The target is a GCN5 family acetyltransferase from Leisingera.

Target sequence: MTENSDHTVIRPATTEDCSSLAALSIEVWLGTYLRNGISGHFADYVLSQYTTAHFAEALDSTAERLLVSQNRDGIDGYIRVSNGRPSPAGGPSRTEISTLYVQPRHHGRGNGARLLQAGLKLCRSNSWDAPWLTSNSENARARRFYLRNGFEHAGLTRFRIGQENYPNDILQYSAL

Starting nanobody (VHH), numbered sequentially along the chain: EVQLVESGGGLVQAGGSLRLSCVASGITISELWPAWYRQPPGNERDWVATIPDDVPFLADSVKGRFTVSRDNAKNTLYLQMNSLEPEDTATYYCWDFWGNIWGQGTLVTVSS

Folding the sequences together gives this model.
């Protein structure tokens, strides 16, 4: 009998999560950015970025903090906050939310907001700056989410994959 | 200013039990998400248990044998270790997620 199917717990990521983090990241990245097939160029990029070793290295870093949301069957989202990352918009913040991913099936259940609030608490607890982030300019759902949760548009930048560049919005947490 | 101090390590025979303690100072432990890690001799540090908001999570290798808990009145995190095996031999560390603060460690040696 399952008694907590709607209960998601926010907790620190551990080294036991590294393969799940990689798999979840690949799932979310592919679903967000590739709608018309997966070329080898993009496949090579995503498989090189999201590996077990990459997350193990992040967990060892004092500049990186990761929280996961865990349901009965596994992790369904995570947030990664990175210190020492100046905003491309040129403001004072040196704290980036480098990733906030929620498994697509679990969108709209508040897990993203819960992860974001825990990430903001992490920033406060470490005396890190109010964070900035970038989001693909075509990702309207993400932009609405961040604006609703205390972020403001701060500028534009570009995200590079190989020789191709994609416009990204820079958003800055300002509700403090 | 925040400090974590472990105690309770020692020599124990396989099948035995130990309870480790981690006393927090400079902060109340209820404000922390504390965890236990261990470092076997000559190896990397491994996660053992964490208890965010009083919800325990344990590594697969220790599930069913170890329990993590805290006593807010004593400002102390506990690791109850039962059915100890030689592979549990390690220095055990207390850690706080929010502040990324480590204790000094306490050595557990499990003899066959």
């Amino acid at each position: 009998m399952t008694e907590n199917s709607d209960h998601t717990v926010i907790r620190p990521a551990t080294t036991e999560d590294c393969s799940s983090l990689a798999a979840l990241s690949i799932e979310v990245w592919l679903g967000t950015y590739l709608r018309n097939g997966i070329s080898g160029h993009f496949a090579d990029y995503v498989l090189s970025q999201y590996t077990t070793a990459h997350f193990a290295e992040a967990l060892d870093s004092t500049a990186e903090r990761l929280l996961v949301s865990q349901n009965r069957d596994g992790i369904d989202g995570y947030i990664r906050v990175s210190n020492g990352r100046p905003s491309p918009a040129g403001g004072p913040s040196r704290t980036e939310i480098s990733t906030l991913y929620v498994q697509p099936r679990h969108h709209g259940r508040g897990n993203g907001a819960r992860l974001l609030q825990a990430g903001l608490k992490l920033c406060r607890s470490n005396s890190w700056d109010a964070p900035w982030l970038t989001s693909n300019s075509e990702n309207a759902r993400a932009r609405r989410f961040y604006l609703r949760n205390g972020f403001e548009h701060a500028g534009l930048t570009r995200f590079r994959i190989g020789q191709e560049n994609y416009p990204n919005d820079i958003l800055q947490y300002s509700a403090l | 200013e925040v400090q974590l101090v472990e105690s309770g390590g020692g020599l124990v025979q396989a099948g035995g039990s130990l309870r480790l303690s981690c006393v927090a100072s400079g902060i109340t432990i209820s404000e922390l998400w504390p965890a236990w890690y261990r470092q076997p001799p000559g190896n990397e540090r491994d996660w053992v248990a964490t208890i965010p908001d009083d919800v325990p999570f344990l590594a697969d290798s220790v599930k069913g044998r170890f329990t993590v808990s805290r006593d807010n009145a004593k400002n102390t995190l506990y690791l109850q270790m039962n059915s100890l095996e030689p592979e549990d031999t390690a220095t055990y560390y207390c850690w706080d997620f929010w502040g990324n603060i480590w204790g000094q460690g306490t050595l557990v040696t499990v003899s066959s």

All structures and binding outcomes described here are computational predictions rather than measurements.

When introduced into the starting binder, W33L is predicted to improve binding to the target greatly. In CDR1, W33 lies against I10, R11, P12 and L67, all in strands of the target. The smaller leucine keeps only R11 and P12, but contacts appear elsewhere: binder P52 reaches target V9, binder W95 reaches target P12, and binder W98 reaches target L67. This suggests that the bulky indole holds its neighbors off the surface, whereas a compact hydrophobic side chain lets them settle. The W33L variant becomes the parent sequence, the best design so far and the basis for the next change.

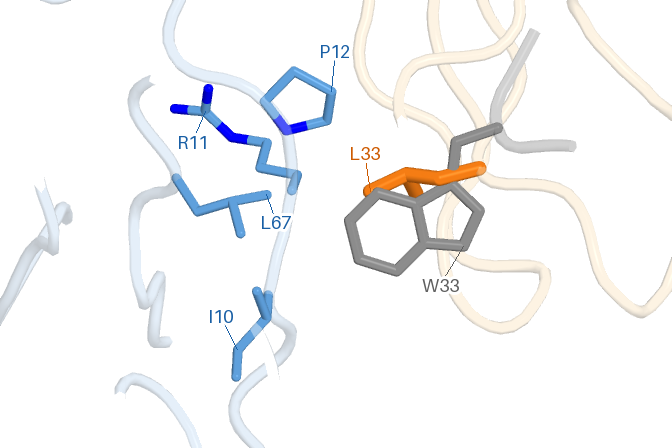
W33L beside target I10, R11, P12 and L67, with the old side chain in gray, the new one in orange and target residues in blue. In every panel, a dashed line is a polar contact in that particular model; the description keeps to bonds found in a majority of the models.

Applied to the parent sequence, F97V strongly disfavors binding in the prediction. F97, in CDR3, nestles among target P12, R65, L67 and L122 and forms a backbone hydrogen bond to R65. Valine preserves that bond, but its side chain touches only P12. It is probably too short to cover the hydrophobic patch formed with the target's leucines, and F97 is retained.

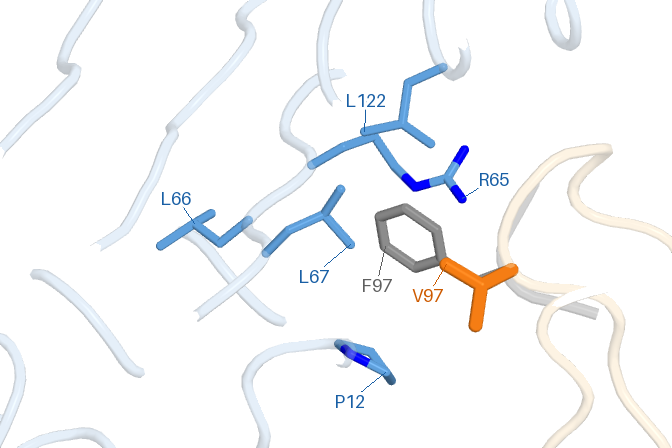
F97V with target P12, R65, L66, L67 and L122.

With the parent sequence as the baseline, F97L sharply lowers predicted affinity for the target. Leucine reaches target P12, L67 and L122, as phenylalanine does, but loses both the side-chain contact and the backbone hydrogen bond with R65. Hydrophobicity alone therefore seems insufficient here. A flat ring may be needed to meet the leucines while also lying along the arginine, and the change is discarded.

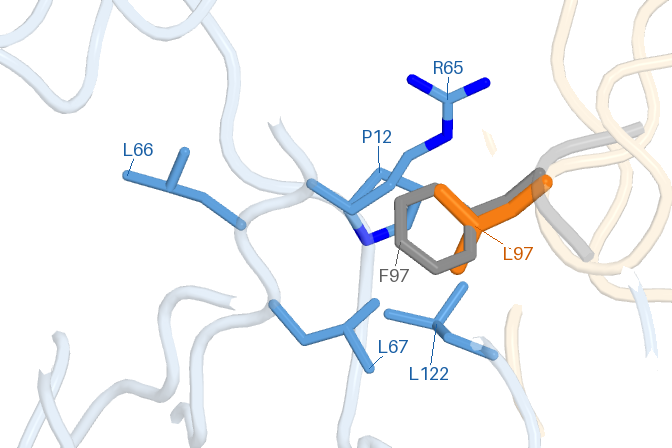
F97L with target P12, R65, L66, L67 and L122.

The P52L variant of the binder is predicted to lose much of its affinity. In the parent sequence, this CDR2 proline rests against target V9 and R11. With leucine, the modelled complex has no reliable binding arrangement, so the new contacts cannot be described. One plausible reading is that the longer side chain does not fit so close to the target strand. The parent sequence keeps P52.

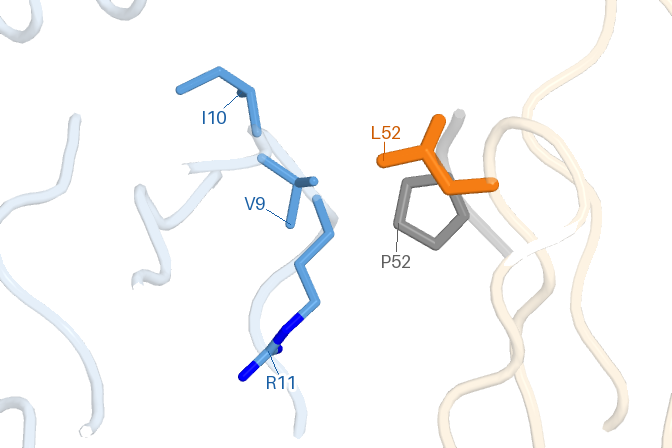
P52L with target V9, I10 and R11.

Predicted binding after G99R is stronger. G99, in CDR3, only grazes S125 and N126 in a target helix, whereas arginine makes firmer contact with S125. A long side chain can reach surface that glycine leaves uncovered, and its polar tip tolerates exposure to water. The added contact is modest and may not be the whole explanation. R99 joins L33 in the parent sequence.

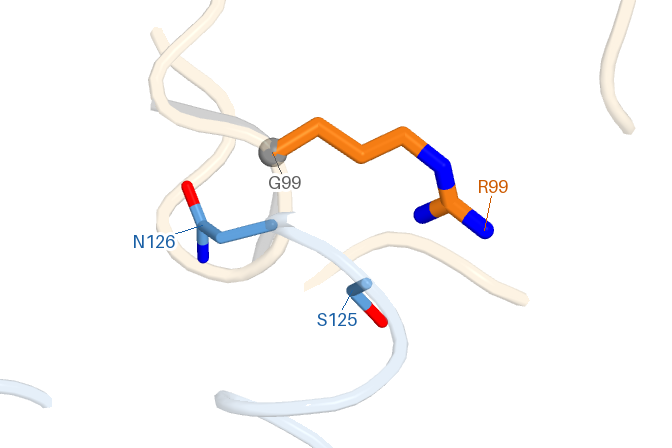
G99R with target S125 and N126.

Against the parent sequence, the L33K variant loses by a wide margin on predicted affinity. Binder L33 now touches only target P12. Lysine keeps this contact and adds a hydrogen bond to the backbone of target I10. The likely cost is placing a positive charge in a largely nonpolar spot near target R11, where the new bond may not repay the loss of hydration. L33 stays.

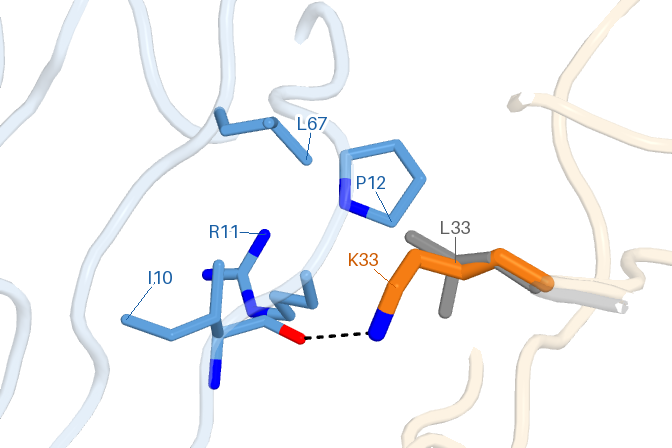
L33K with target I10, R11, P12 and L67.

When introduced into this binder, V55E has essentially no effect on predicted binding to the target. V55, in CDR2, leans on target V9. Glutamate maintains that contact and also forms a hydrogen bond to target H7. Such a bond may gain little if water can satisfy both partners equally well. The change is not carried forward.

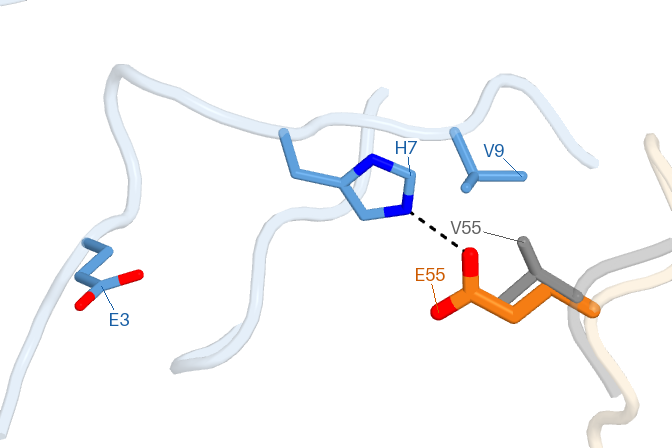
V55E with target E3, H7 and V9.

Applied to the parent sequence, P52A is predicted to favor binding. Proline sits against target V9 and R11, while alanine only brushes V9, I10 and R11. The neighboring binder residue D53, however, now comes into contact with V9. Removing the proline ring may give CDR2 the room or backbone freedom to settle on the strand, which is consistent with the poor showing of the larger leucine. A52 enters the parent sequence alongside L33 and R99.

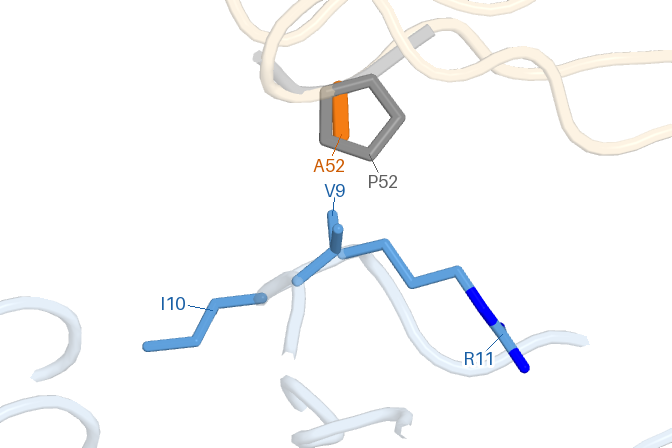
P52A with target V9, I10 and R11.

With the parent sequence as the baseline, N100G leaves computed affinity about where it was. N100, in CDR3, lies against target R65, and glycine retains only faint contact with R65 and N126. The backbone hydrogen bond from binder W98 to target N126 also disappears. Neither interaction appears essential, although the contacts do not show whether something compensates for their loss. N100 is kept.

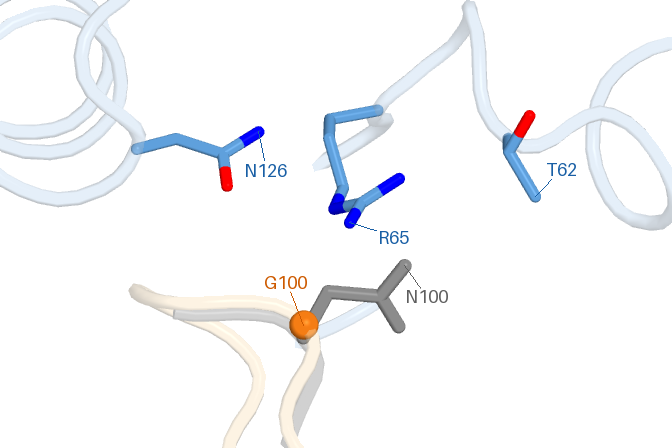
N100G with target T62, R65 and N126.

The F57Y variant of the binder is expected to keep its affinity. In CDR2, either aromatic ring covers target V9, R11 and Q70. The tyrosine hydroxyl forms no new hydrogen bond with the target and apparently causes no obstruction, suggesting that the shared ring supplies what this position contributes. The parent sequence retains F57.

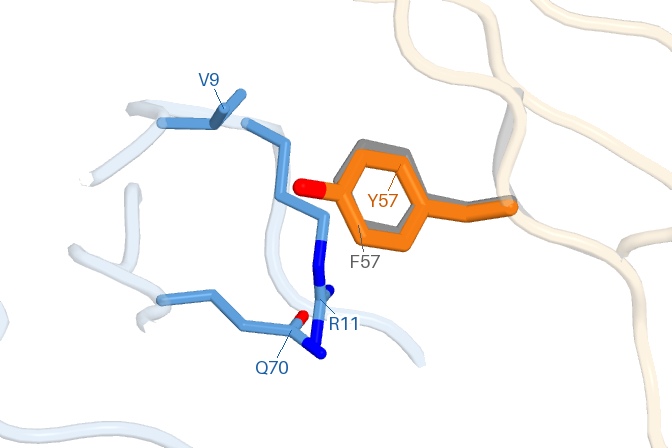
F57Y with target V9, R11 and Q70.

Modelled binding after R99D is weaker. In the current parent sequence, R99 only skims target S125 and N126, and aspartate does the same, so direct contacts do not explain the difference. The advantage of arginine over both glycine and aspartate could reflect its length, its charge or an effect on the CDR3 loop, and these steps cannot separate the possibilities. R99 remains.

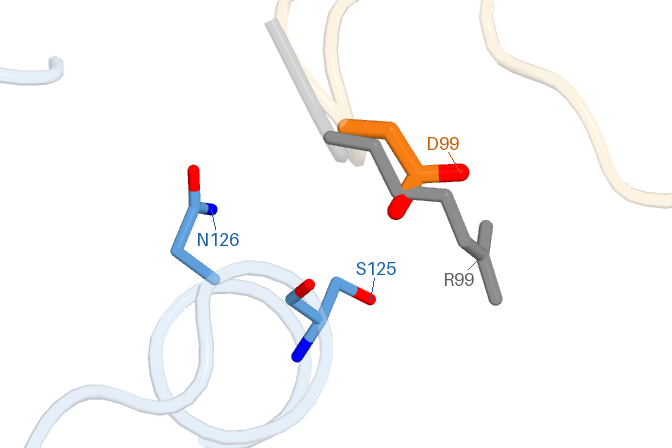
R99D with target S125 and N126.

Against the parent sequence, the I29L variant roughly ties on predicted affinity. This CDR1 position makes no persistent contact with the target as either isoleucine or leucine. Exchanging similar hydrophobic side chains away from the interface would be expected to matter little, and I29 is left in place.

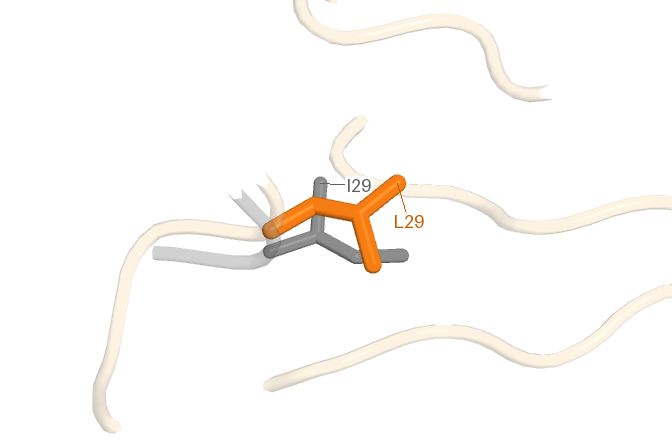
I29L, with no target residue close enough to be drawn.

When introduced into this binder, A52F severely impairs predicted binding to the target. Where alanine lightly touches target V9, I10 and R11, phenylalanine presses against V9 and I10, and binder D53 loses its contact with V9. The ring probably props the loop away from the strand. Alanine outperforms proline, and both far outperform leucine and phenylalanine, which points to tight space at this position. A52 is retained.

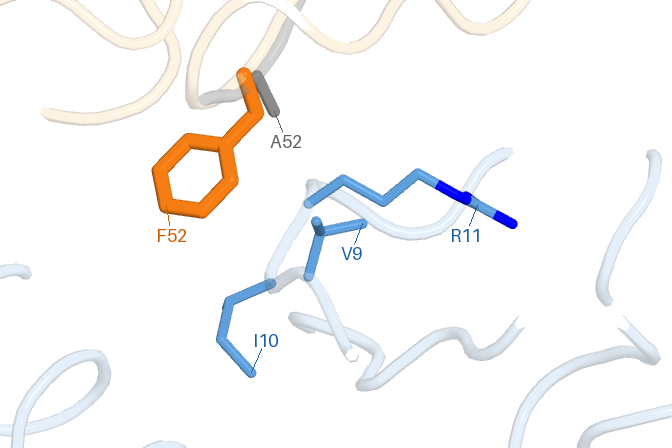
A52F with target V9, I10 and R11.

Applied to the parent sequence, F97Y is computed to disfavor binding markedly. Tyrosine preserves the contacts of phenylalanine with target P12, R65, L67 and L122, as well as the backbone hydrogen bond to R65. It even adds a hydrogen bond to the backbone of target L66, so lost contacts cannot account for the result. The hydroxyl may be costly to bury or may crowd a site that phenylalanine already fills. The same addition is tolerated at binder position 57, showing how much its effect depends on the surroundings. F97 stays.

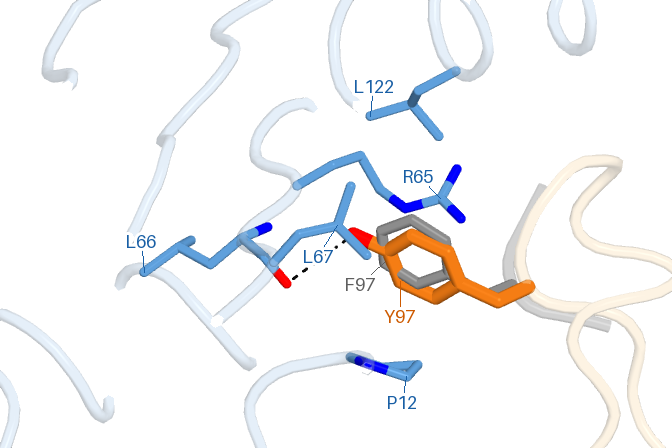
F97Y with target P12, R65, L66, L67 and L122.

With the parent sequence as the baseline, V55K keeps predicted affinity at much the same level. The contact that valine makes with target V9 becomes marginal with lysine. Since hydrophobic, acidic and basic side chains all perform similarly, position 55 probably lies at a permissive edge of the interface. The change is not adopted.

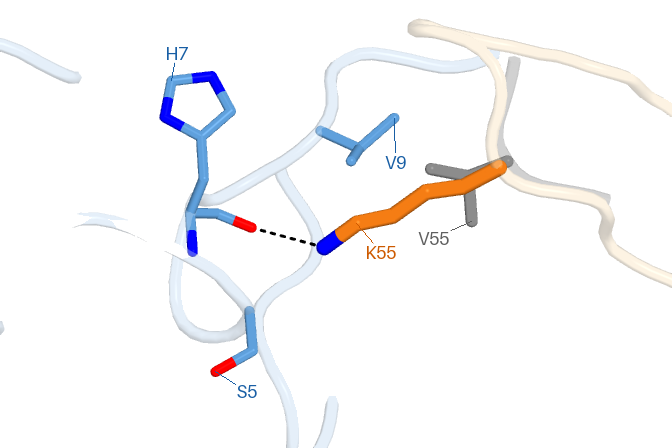
V55K with target S5, H7 and V9.

The L33F variant of the binder loses affinity in the prediction. Phenylalanine extends the contact from target P12 alone to R11, P12 and L67, recovering much of the footprint of the original tryptophan. Both aromatic residues touch more of the target than leucine does, yet both fare worse. Together with the lysine result, this suggests that the position suits a nonpolar side chain of moderate size. L33 is kept.

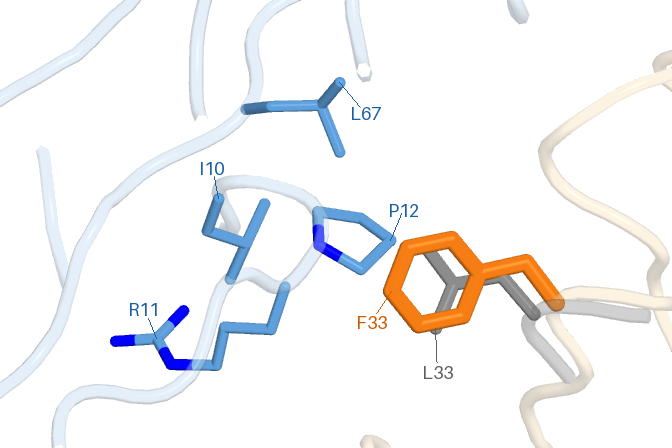
L33F with target I10, R11, P12 and L67.

Predicted binding after T50V is about the same. T50, in CDR2, makes only glancing contact with target P12. Valine, which replaces the hydroxyl with a methyl group, sits more fully against the proline, and binder D46 gains a hydrogen bond to target T15. These additions bring no evident net benefit, for reasons the contacts leave unclear, and T50 is retained.

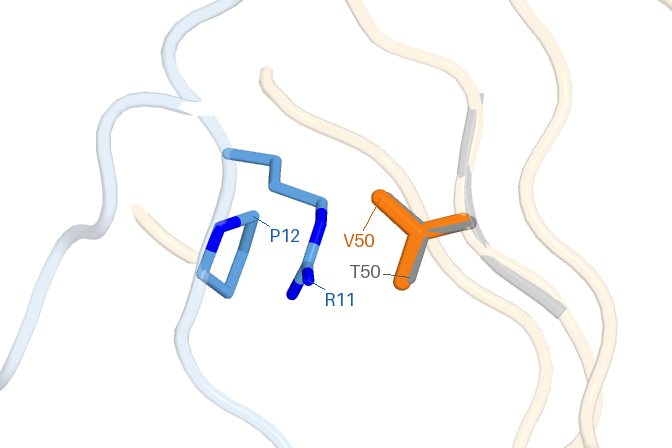
T50V with target R11 and P12.

The best design overall is W33L+P52A+G99R. Its predicted binding is far stronger than that of the starting nanobody, and its interface is modelled with confidence.

Final sequence: EVQLVESGGGLVQAGGSLRLSCVASGITISELLPAWYRQPPGNERDWVATIADDVPFLADSVKGRFTVSRDNAKNTLYLQMNSLEPEDTATYYCWDFWRNIWGQGTLVTVSS

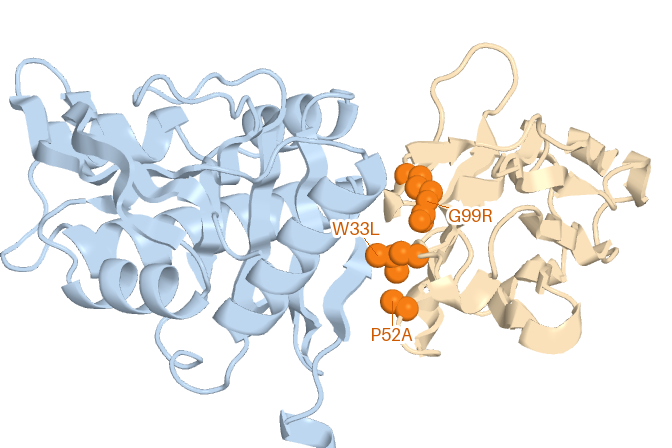
The whole final complex, with the target in pale blue, the binder in pale orange and the side chains that differ from the start as orange spheres.

For this target, the predictions favor a binder that fits closely over the strand from V9 to P12 and the adjoining hydrophobic patch at L67 and L122. Binder F97 is central and is best left as phenylalanine, since smaller aliphatic residues and tyrosine are all heavily penalized. Beside it, binder W98 covers target L67, A118, K121 and L122, while binder W95 meets target P12. In the framework, binder W47 contacts target T14 and E16, and binder D60 forms a backbone hydrogen bond to E16 despite their like charges. These supporting residues were not varied, so their preferences are unknown.

The predictions further favor leucine at binder position 33, alanine at 52 and arginine at 99. Either phenylalanine or tyrosine serves at 57, and positions 29, 50, 55 and 100 tolerate the changes tried. They disfavor aromatic bulk or lysine at 33, large side chains at 52 and aspartate at 99. Across these steps, extra contacts or hydrogen bonds at the changed residue are a poor guide to predicted affinity, and the favored side chains at 33 and 52 are those that appear to leave room for their neighbors to reach the target.